Designing an antibody Fv against an antibiotic biosynthesis monooxygenase

A glutamate projects from a helix of our target, an antibiotic biosynthesis monooxygenase from Gammaproteobacteria, and our starting antibody Fv surrounds it with hydrogen bonds. What does the surface around that charge ask of a binder? Every structure and outcome here is a computed prediction, untested by experiment.

Target: MSANIILEIKASTGKIEEVKDFFREILPATRLYEGYISLDVLQNLDDPTELVISECWESREAYQQYFNWRAETGVFEKLASMIEGVPKVRFLENTGI

Starting design: VH: EVQLVESGGGLIQPGGSLRLSCAASGLTFSDNNMHWVRQAPGKGLEWVSVLYENGTTKYADSVKGRFTISRNNSKNTLYLQMNSLRAEDTAIYYCARSGRGGFDSWGQGTLVTVSS VL: DIQMTQSPSSVSASVGDRVTITCRASQGILGLLAWYQQKPGKAPQLLIYAAKKLESGVPPRFSGSGSGTDFTLTITSLQPEDFASYYCQQNFIFFRGTFGGGTKVEIK

In silico complex, binder last:
């Protein structure tokens, strides 16, 4: 069963372009990872420091394998240096509505 | 082999200032994220501060505005400047490196005692 | 902030015993959980990262399990050198690595 993931982050003051460049750098490898289906990096029109990454993966397990790989490379720690607050992540099922 | 050695702890009065140092060998600070973690006597671990390899800093709310983390890359040394010290800052202070999902290198710690 | 609740606070055990320590996060942390061992008078040492992966040099009697919010450290056959304090830590957000309250494993 495919998994929809919503990741919400807020860039630190003055860091929004650095955060976007970070995603430009790492996401090509994401798109090649086993189980990847799609993603969009979306910017909040009412607060340009907020990004929403909307992803779809073949399963929750496929996303977890990808996530574990990224965690071991230190990429999440690099992201953490450019953002504030706690990132919000939600695992969602498509209701078919 | 990564080695981290803290120094600069001691006895200080409330309101005083103290600077801790952490000397490193076997790592390059520009390639690593470094942390201070403290442990009050008989208590658990409390994260204090991070200095990311890119120079960005973050602090625990309990120390924000009073403590400053910094480094000198040519001396391979991390610092924690502690101002306006309070009794609750009494602890062993460890420097640590983060990587691979955890703090994989720690120093031996240096004791800071804040007491009249 | 992510709160980490660790239990029990202490356990008395004998050499050869199976010991289980639990850690609960106030929200899901996607398996980014570390376990540390701290012997008296020493700095903590990393045992397990990513909830289940053993750090290099850690004996296989240590294992980590769990997902979502609930995580477990297990020592399958307690040895004399394992009497120590154990801490969990969420690593979901590296700038604020919240620790559990700790578990002291004592000789019975």
């Amino acid at each position: 069963m495919s998994a929809n993931i919503i990741l919400e982050i807020k860039a630190s003051t003055g860091k929004i372009e650095e955060v976007k460049d970070f995603f430009r750098e790492i996401l090509p490898a994401t798109r090649l990872y086993e189980g990847y289906i799609s993603l969009d990096v979306l910017q909040n029109l009412d607060d340009p420091t907020e990004l929403v990454i909307s992803e779809c993966w073949e399963s929750r397990e496929a996303y977890q394998q990808y996530f574990n790989w990224r965690a071991e490379t230190g990429v999440f720690e690099k992201l953490a240096s450019m953002i504030e607050g706690v990132p919000k992540v939600r695992f969602l099922e498509n209701t078919g509505i | 082999e990564v080695q981290l050695v803290e120094s600069g702890g001691g006895l200080i009065q409330p309101g005083g200032s103290l600077r801790l140092s952490c000397a490193a060998s076997g790592l390059t600070f520009s390639d690593n994220n470094m942390h201070w973690v403290r442990q009050a006597p008989g208590k658990g671990l409390e994260w204090v501060s991070v200095l990311y390899e890119n120079g960005t800093t973050k602090y625990a709310d309990s120390v924000k505005g009073r403590f400053t983390i910094s480094r000198n890359n040519s001396k391979n040394t991390l610092y924690l400047q502690m101002n306006s010290l309070r009794a609750e800052d009494t602890a062993i202070y460890y420097c640590a490196r983060s990587g691979r999902g955890g703090f994989d290198s720690w120093g031996q710690g240096t004791l800071v005692t804040v007491s009249s | 902030d992510i709160q980490m609740t660790q239990s029990p606070s202490s356990v008395s055990a004998s050499v050869g015993d199976r010991v289980t320590i639990t850690c609960r996060a106030s929200q899901g942390i996607l398996g980014l959980l570390a376990w540390y061992q701290q012997k008296p008078g020493k700095a903590p040492q990393l045992l397990i990262y990513a909830a289940k992966k053993l750090e290099s040099g850690v004996p296989p009697r240590f294992s980590g399990s769990g997902s979502g919010t609930d995580f477990t450290l297990t020592i399958t056959s307690l040895q004399p050198e394992d009497f120590a304090s154990y801490y969990c830590q969420q690593n979901f957000i590296f700038f604020r690595g919240t620790f559990g309250g700790g578990t002291k494993v004592e000789i019975k």

Numbering runs sequentially along each chain and follows no antibody scheme. Binder residues carry the label VH or VL, and unlabelled residues belong to the target. Each candidate is made from the best design so far and compared with it.

We begin in CDR-H2, where VH Y52 lies against that glutamate, E77, and against A80 and S81. Is VH Y52H expected to increase affinity?

Prediction: No; little change is expected, and the tyrosine stays. Histidine keeps A80 and S81 but leaves E77. A smaller polar ring apparently does much the same job.

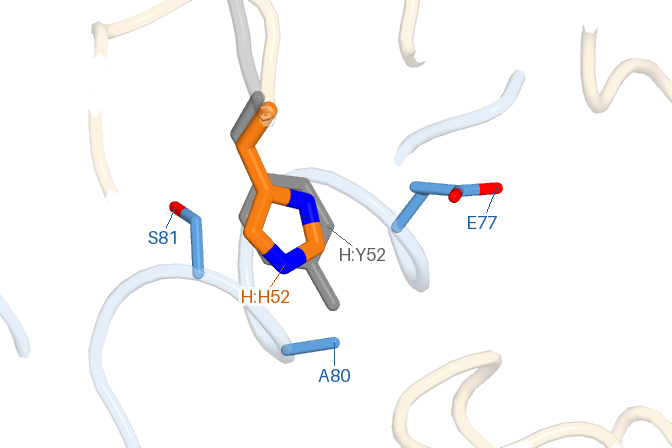
VH Y52H beside E77, A80 and S81, with the old side chain gray, the new one orange and target residues blue. Here and below, any dashes link polar atoms that lie close in one sampled model; only those that persist from model to model count as bonds in the text.

In CDR-L1, VL L30 touches F67, V89 and F91, and its backbone hydrogen-bonds to Q64. Which better describes the modelled VL L30V candidate: a stronger binder or a weaker one?

Prediction: A stronger binder, so we carry it forward. Valine keeps those contacts and adds Y63, while VL Q27 gains a hydrogen bond to the backbone of P87. The shorter side chain may let the loop settle closer to this largely aromatic patch.

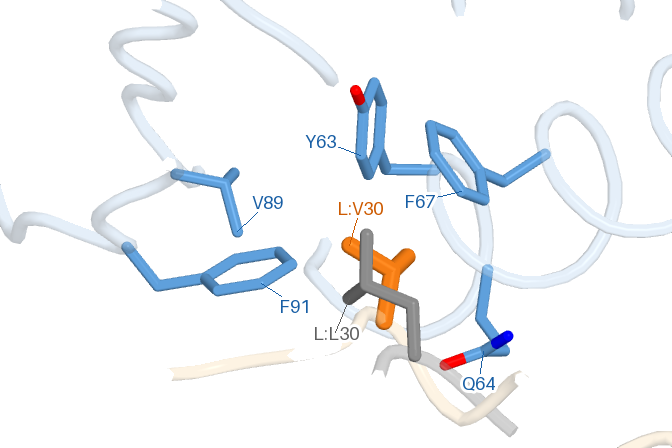
VL L30V among Y63, Q64, F67, V89 and F91.

VH S98 in CDR-H3 now only grazes E77, and VL I93 in CDR-L3 contacts L7, F67, F76 and P87. Does VH S98R + VL I93L cost us anything in predicted binding?

Prediction: No, it gains binding, and both substitutions stay. Arginine forms a salt bridge with E77. Leucine retains F67, F76 and P87, while VL F92 takes over L7. Charge pairing is a plausible contributor, but we cannot separate the two effects.

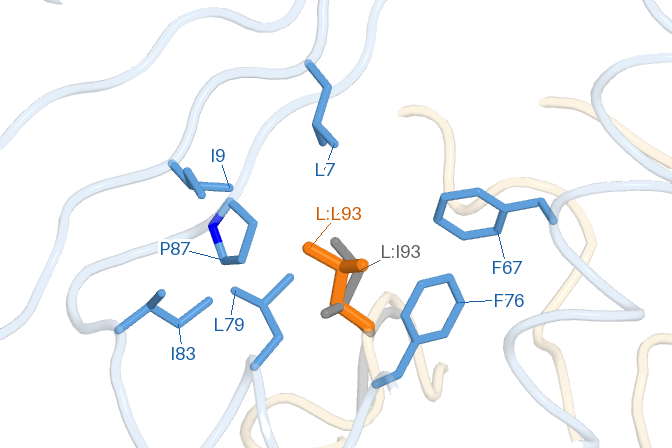
VL I93L with L7, F67, F76 and P87 nearby.

Return to VH Y52, now resting on A80 and S81. Should we expect VH Y52L to outperform the best design so far at binding?

Prediction: No, it underperforms by a wide margin. Leucine touches E77 instead, the VH R98 salt bridge and the bond from VH N54 to S81 disappear, and VH E53 brings its negative charge near E77. The ring may help hold this loop in position.

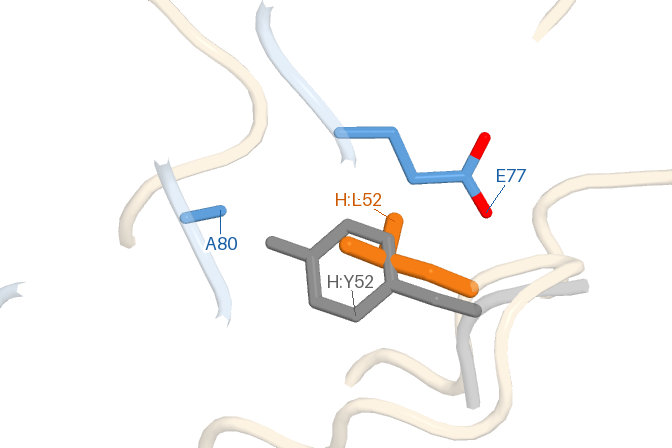
VH Y52L near E77 and A80, with the earlier binder superimposed on the new pose.

VH N33 in CDR-H1 sits against E77 and hydrogen-bonds to it. Compare VH N33R with the best design so far: which is predicted to bind more tightly?

Prediction: The best design so far, by a long way. The candidate has no reliable placement on the target, so we have no contacts to interpret. Perhaps another arginine cannot fit beside VH R98.

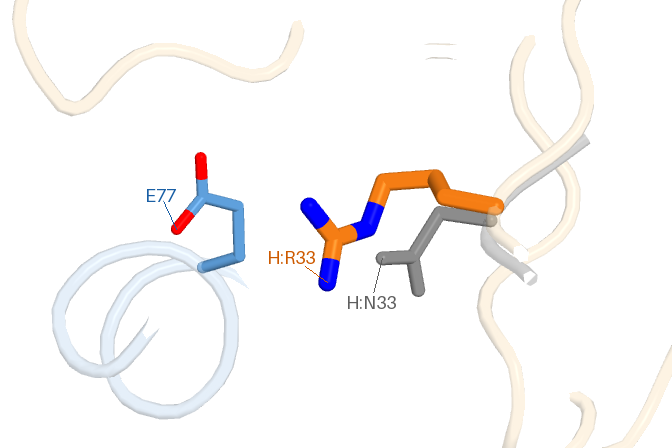
VH N33R and the target's E77.

VL L32 in CDR-L1 meets F67, A71 and F76. Is VL L32F expected to increase affinity?

Prediction: No; a large decrease is expected. Phenylalanine keeps F67 and A71 but loses F76, and the VH R98 salt bridge breaks. The bulkier ring probably disturbs how the whole Fv sits.

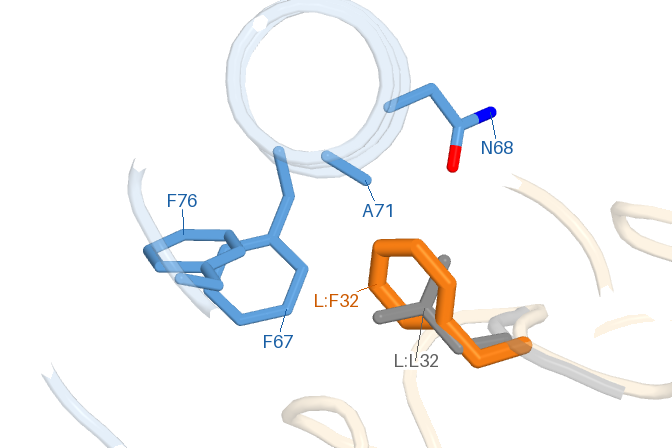
VL L32F facing F67, N68, A71 and F76.

VH Y52 covers A80 and S81, while VL L93 touches F67, F76 and P87. Is VH Y52T + VL L93I modelled as a stronger binder or a weaker one?

Prediction: A much weaker one. Threonine makes no lasting contact, and isoleucine retains only P87. VH N54 and VH K58 lose hydrogen bonds, and VH E53 again approaches E77. The resemblance to VH Y52L suggests that the missing ring matters, though either substitution could contribute.

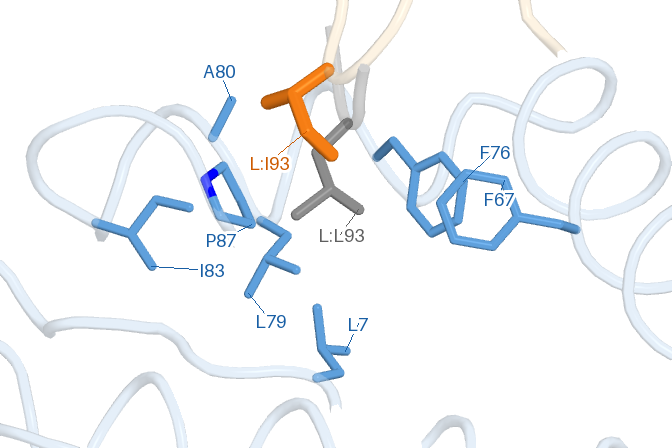
VL L93I amid L7, F67, F76 and P87.

VL V30 nestles among Y63, Q64, F67, V89 and F91. Does VL V30D cost us anything in computed binding?

Prediction: Yes, a great deal. Aspartate keeps F67 and F91 and bonds to Q64 through its backbone, but loses Y63 and V89. Burying a carboxylate here likely strips away its water with little compensation.

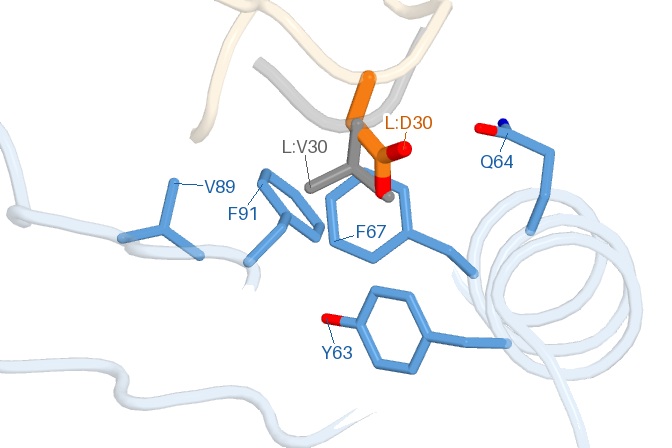
VL V30D among Y63, Q64, F67, V89 and F91.

VH T56 in CDR-H2 touches S81, and VL L93 lies against F67, F76 and P87. Is VH T56N + VL L93P predicted to outperform the best design so far?

Prediction: No, it falls far short. Asparagine adds a hydrogen bond to the backbone of S81, but proline keeps only F76, and VH N33 loses its bond to E77. Proline's short reach and constrained backbone may be responsible, although the pair leaves that open.

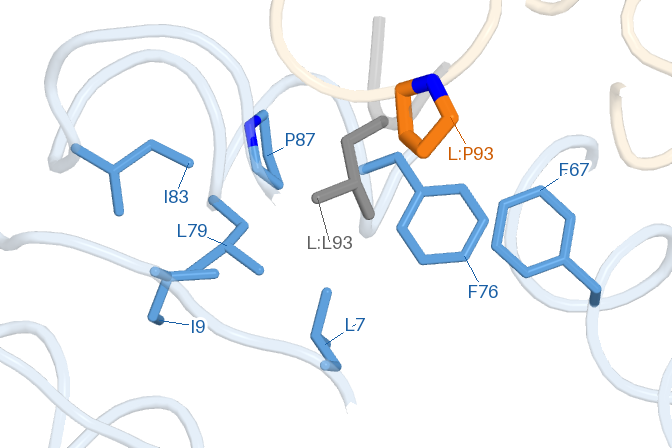
VL L93P near F67, F76, L79 and P87.

Along CDR-L3, VL F95 spans A80, I83, E84, G85 and P87, close to VL L93 on F67, F76 and P87. Compare VL L93F + VL F95T with the best design so far: which is expected to bind more tightly?

Prediction: The best design so far. The new phenylalanine keeps leucine's contacts and adds L79, but threonine reaches only A80. The coverage lost at one position plausibly outweighs the gain at the other.

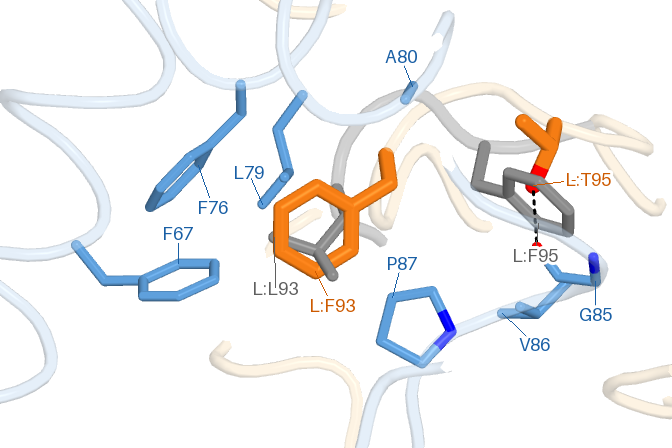
VL L93F + VL F95T with F67, F76, L79, A80, G85 and P87.

Now remove just the hydroxyl from VH Y52, the ring on A80 and S81. Is VH Y52F expected to increase affinity?

Prediction: No; a large decrease is expected. Phenylalanine touches the same residues, so local contacts do not explain this, though VL loses contacts with L7, F67 and F76. Since histidine is tolerated in the starting design, the position may need both a ring and a polar group.

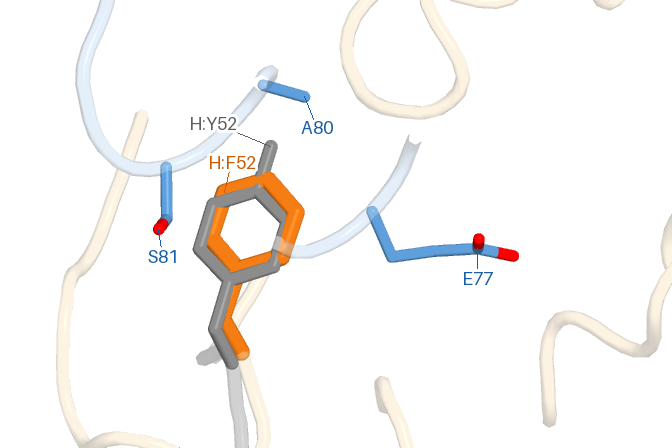
VH Y52F beside E77, A80 and S81.

VL G31 in CDR-L1 just brushes Q64, whereas VL F92 in CDR-L3 contacts L7, F67, P87, K88 and V89. Which better describes the modelled VL G31K + VL F92L candidate: stronger or weaker?

Prediction: Far weaker. Lysine scarcely reaches E72, leucine finds no stable contact, and the Fv shifts on the target. Losing the broad ring may remove an anchor, but replacing glycine could also strain its loop.

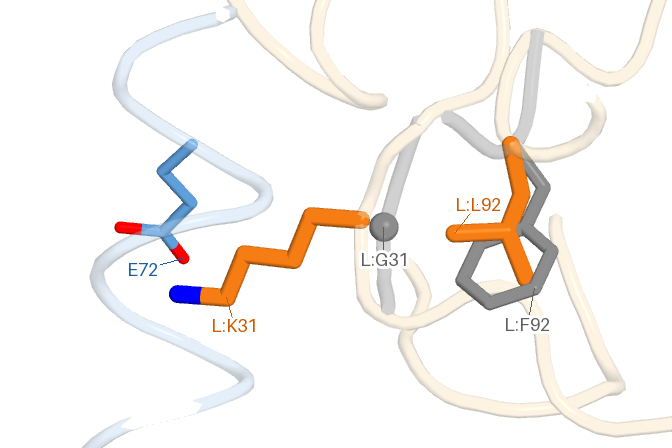
VL G31K + VL F92L with E72, the earlier binder superimposed on the new pose.

VH N33 hydrogen-bonds to E77, as VH N54 in CDR-H2 does to S81. Does VH N33R + VH N54Q cost us any predicted binding?

Prediction: Yes, the loss is large. Again no dependable bound arrangement emerges. VH N33R alone has a similar effect, so we learn only that the glutamine does not rescue it.

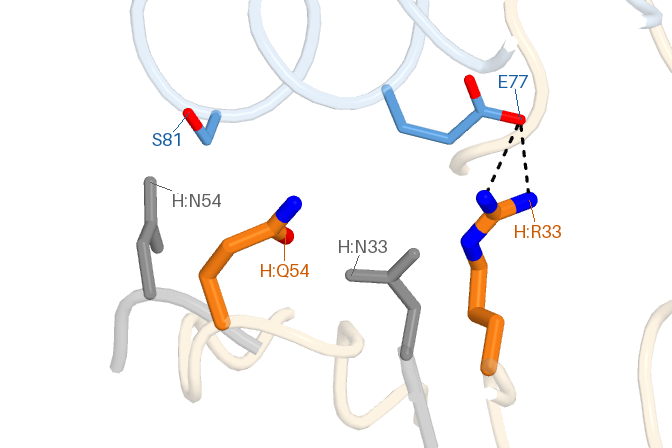
VH N33R + VH N54Q with E77 and S81.

Back in CDR-L3, VL F95 lies across A80, I83, E84, G85 and P87. Is VL F95H expected to outperform the best design so far at binding?

Prediction: No, it underperforms badly. Histidine makes only glancing contact with A80, I83, E84 and G85 and misses P87, while VH N33 comes away from E77. A smaller, more polar ring seems a poor cover for this largely nonpolar stretch.

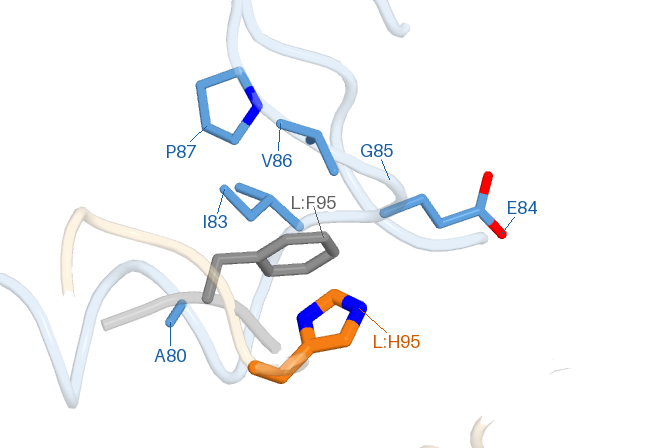
VL F95H against A80, I83, E84, G85 and P87.

VH T56 rests on S81, and VL L32 on F67, A71 and F76. Compare VH T56A + VL L32S with the best design so far: which is computed to bind more tightly?

Prediction: The candidate, and both substitutions are carried forward. Alanine still touches S81, while serine only skims F67. VL V30 regains its backbone bond to Q64, though VH N33 and VH K58 lose their bonds to E77 and S12, respectively. The contacts do not readily explain the gain. Smaller side chains may ease crowding, but neither is tested alone.

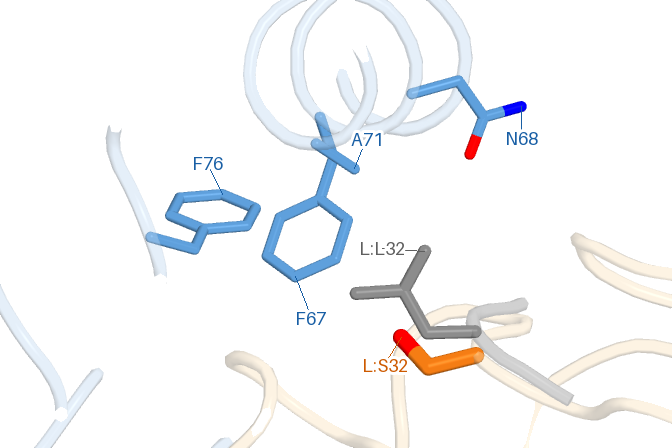
VL L32S facing F67, N68, A71 and F76.

In CDR-L3, VL L93 contacts F67, F76 and P87, and VL F94 contacts A71, F76 and E77. Do we expect VL L93K + VL F94L to increase affinity?

Prediction: No; a large decrease is expected. Lysine leaves both target phenylalanines and merely grazes V86 and P87, leucine settles on F76, A80 and P87, and the Fv moves. A charge is probably unwelcome in this hydrophobic spot, though the lost ring may also count.

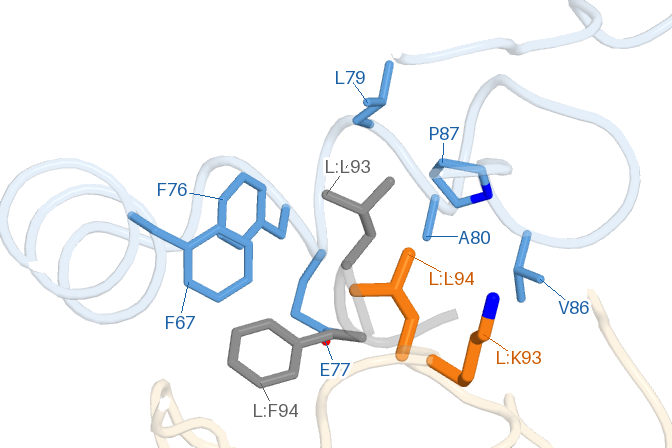
VL L93K + VL F94L with F67, F76, E77, A80, V86 and P87.

VH Y52 now meets E77, A80 and S81, while VL S32 lightly touches F67. Which better describes the modelled VH Y52M + VL S32T candidate: a stronger binder or a weaker one?

Prediction: A much weaker one. Threonine sits more firmly on F67, but methionine loses S81, and both the VH R98 salt bridge and the VL V30 backbone bond to Q64 disappear. This fits a need for a polar ring at VH position 52, without ruling out a cost from the threonine.

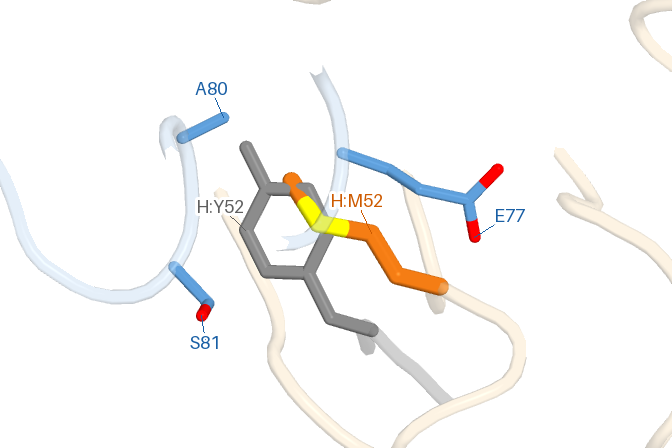
VH Y52M beside E77, A80 and S81.

The best design overall carries VH T56A + VH S98R + VL L30V + VL L32S + VL I93L. It is predicted to bind far better than the starting design, and its interface is modelled with confidence.

Final design: VH: EVQLVESGGGLIQPGGSLRLSCAASGLTFSDNNMHWVRQAPGKGLEWVSVLYENGATKYADSVKGRFTISRNNSKNTLYLQMNSLRAEDTAIYYCARRGRGGFDSWGQGTLVTVSS VL: DIQMTQSPSSVSASVGDRVTITCRASQGIVGSLAWYQQKPGKAPQLLIYAAKKLESGVPPRFSGSGSGTDFTLTITSLQPEDFASYYCQQNFLFFRGTFGGGTKVEIK

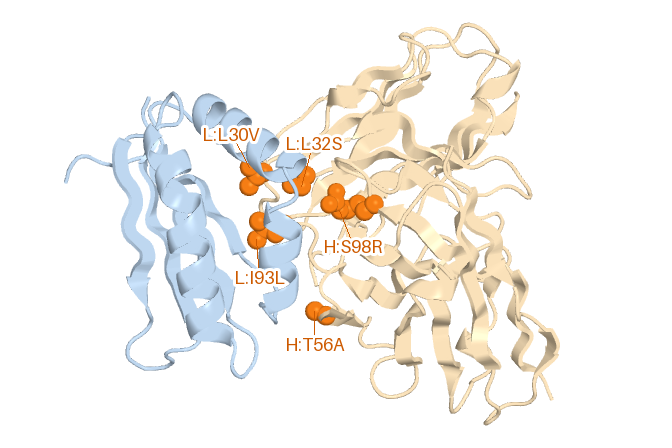
The final complex, with the target pale blue, the binder pale orange and the side chains that differ from the start as orange spheres.

So what does this target want from a binder? The predictions favor close-fitting hydrophobic side chains from VL: a compact V30 among Y63, F67, V89 and F91, and L93 against F67, F76 and P87. They also favor keeping the rings of VL F92, VL F94 and VL F95, though only the last is tested alone. Serine serves at VL position 32, at least alongside a small VH A56.

On the polar side, they favor VH R98 paired with E77, a modest VH N33 beside it, and a ring with a polar group at VH position 52, over A80 and S81. Hydrogen bonds from VH N54 to S81, VH K58 to the I83 backbone and VL Q27 to the P87 backbone add to these, as does a salt bridge from VL K53 to E72.

The predictions argue against charge in the hydrophobic patches, arginine at VH position 33, a bulky ring at VL position 32, smaller polar residues in place of VL F95, and purely nonpolar replacements for VH Y52.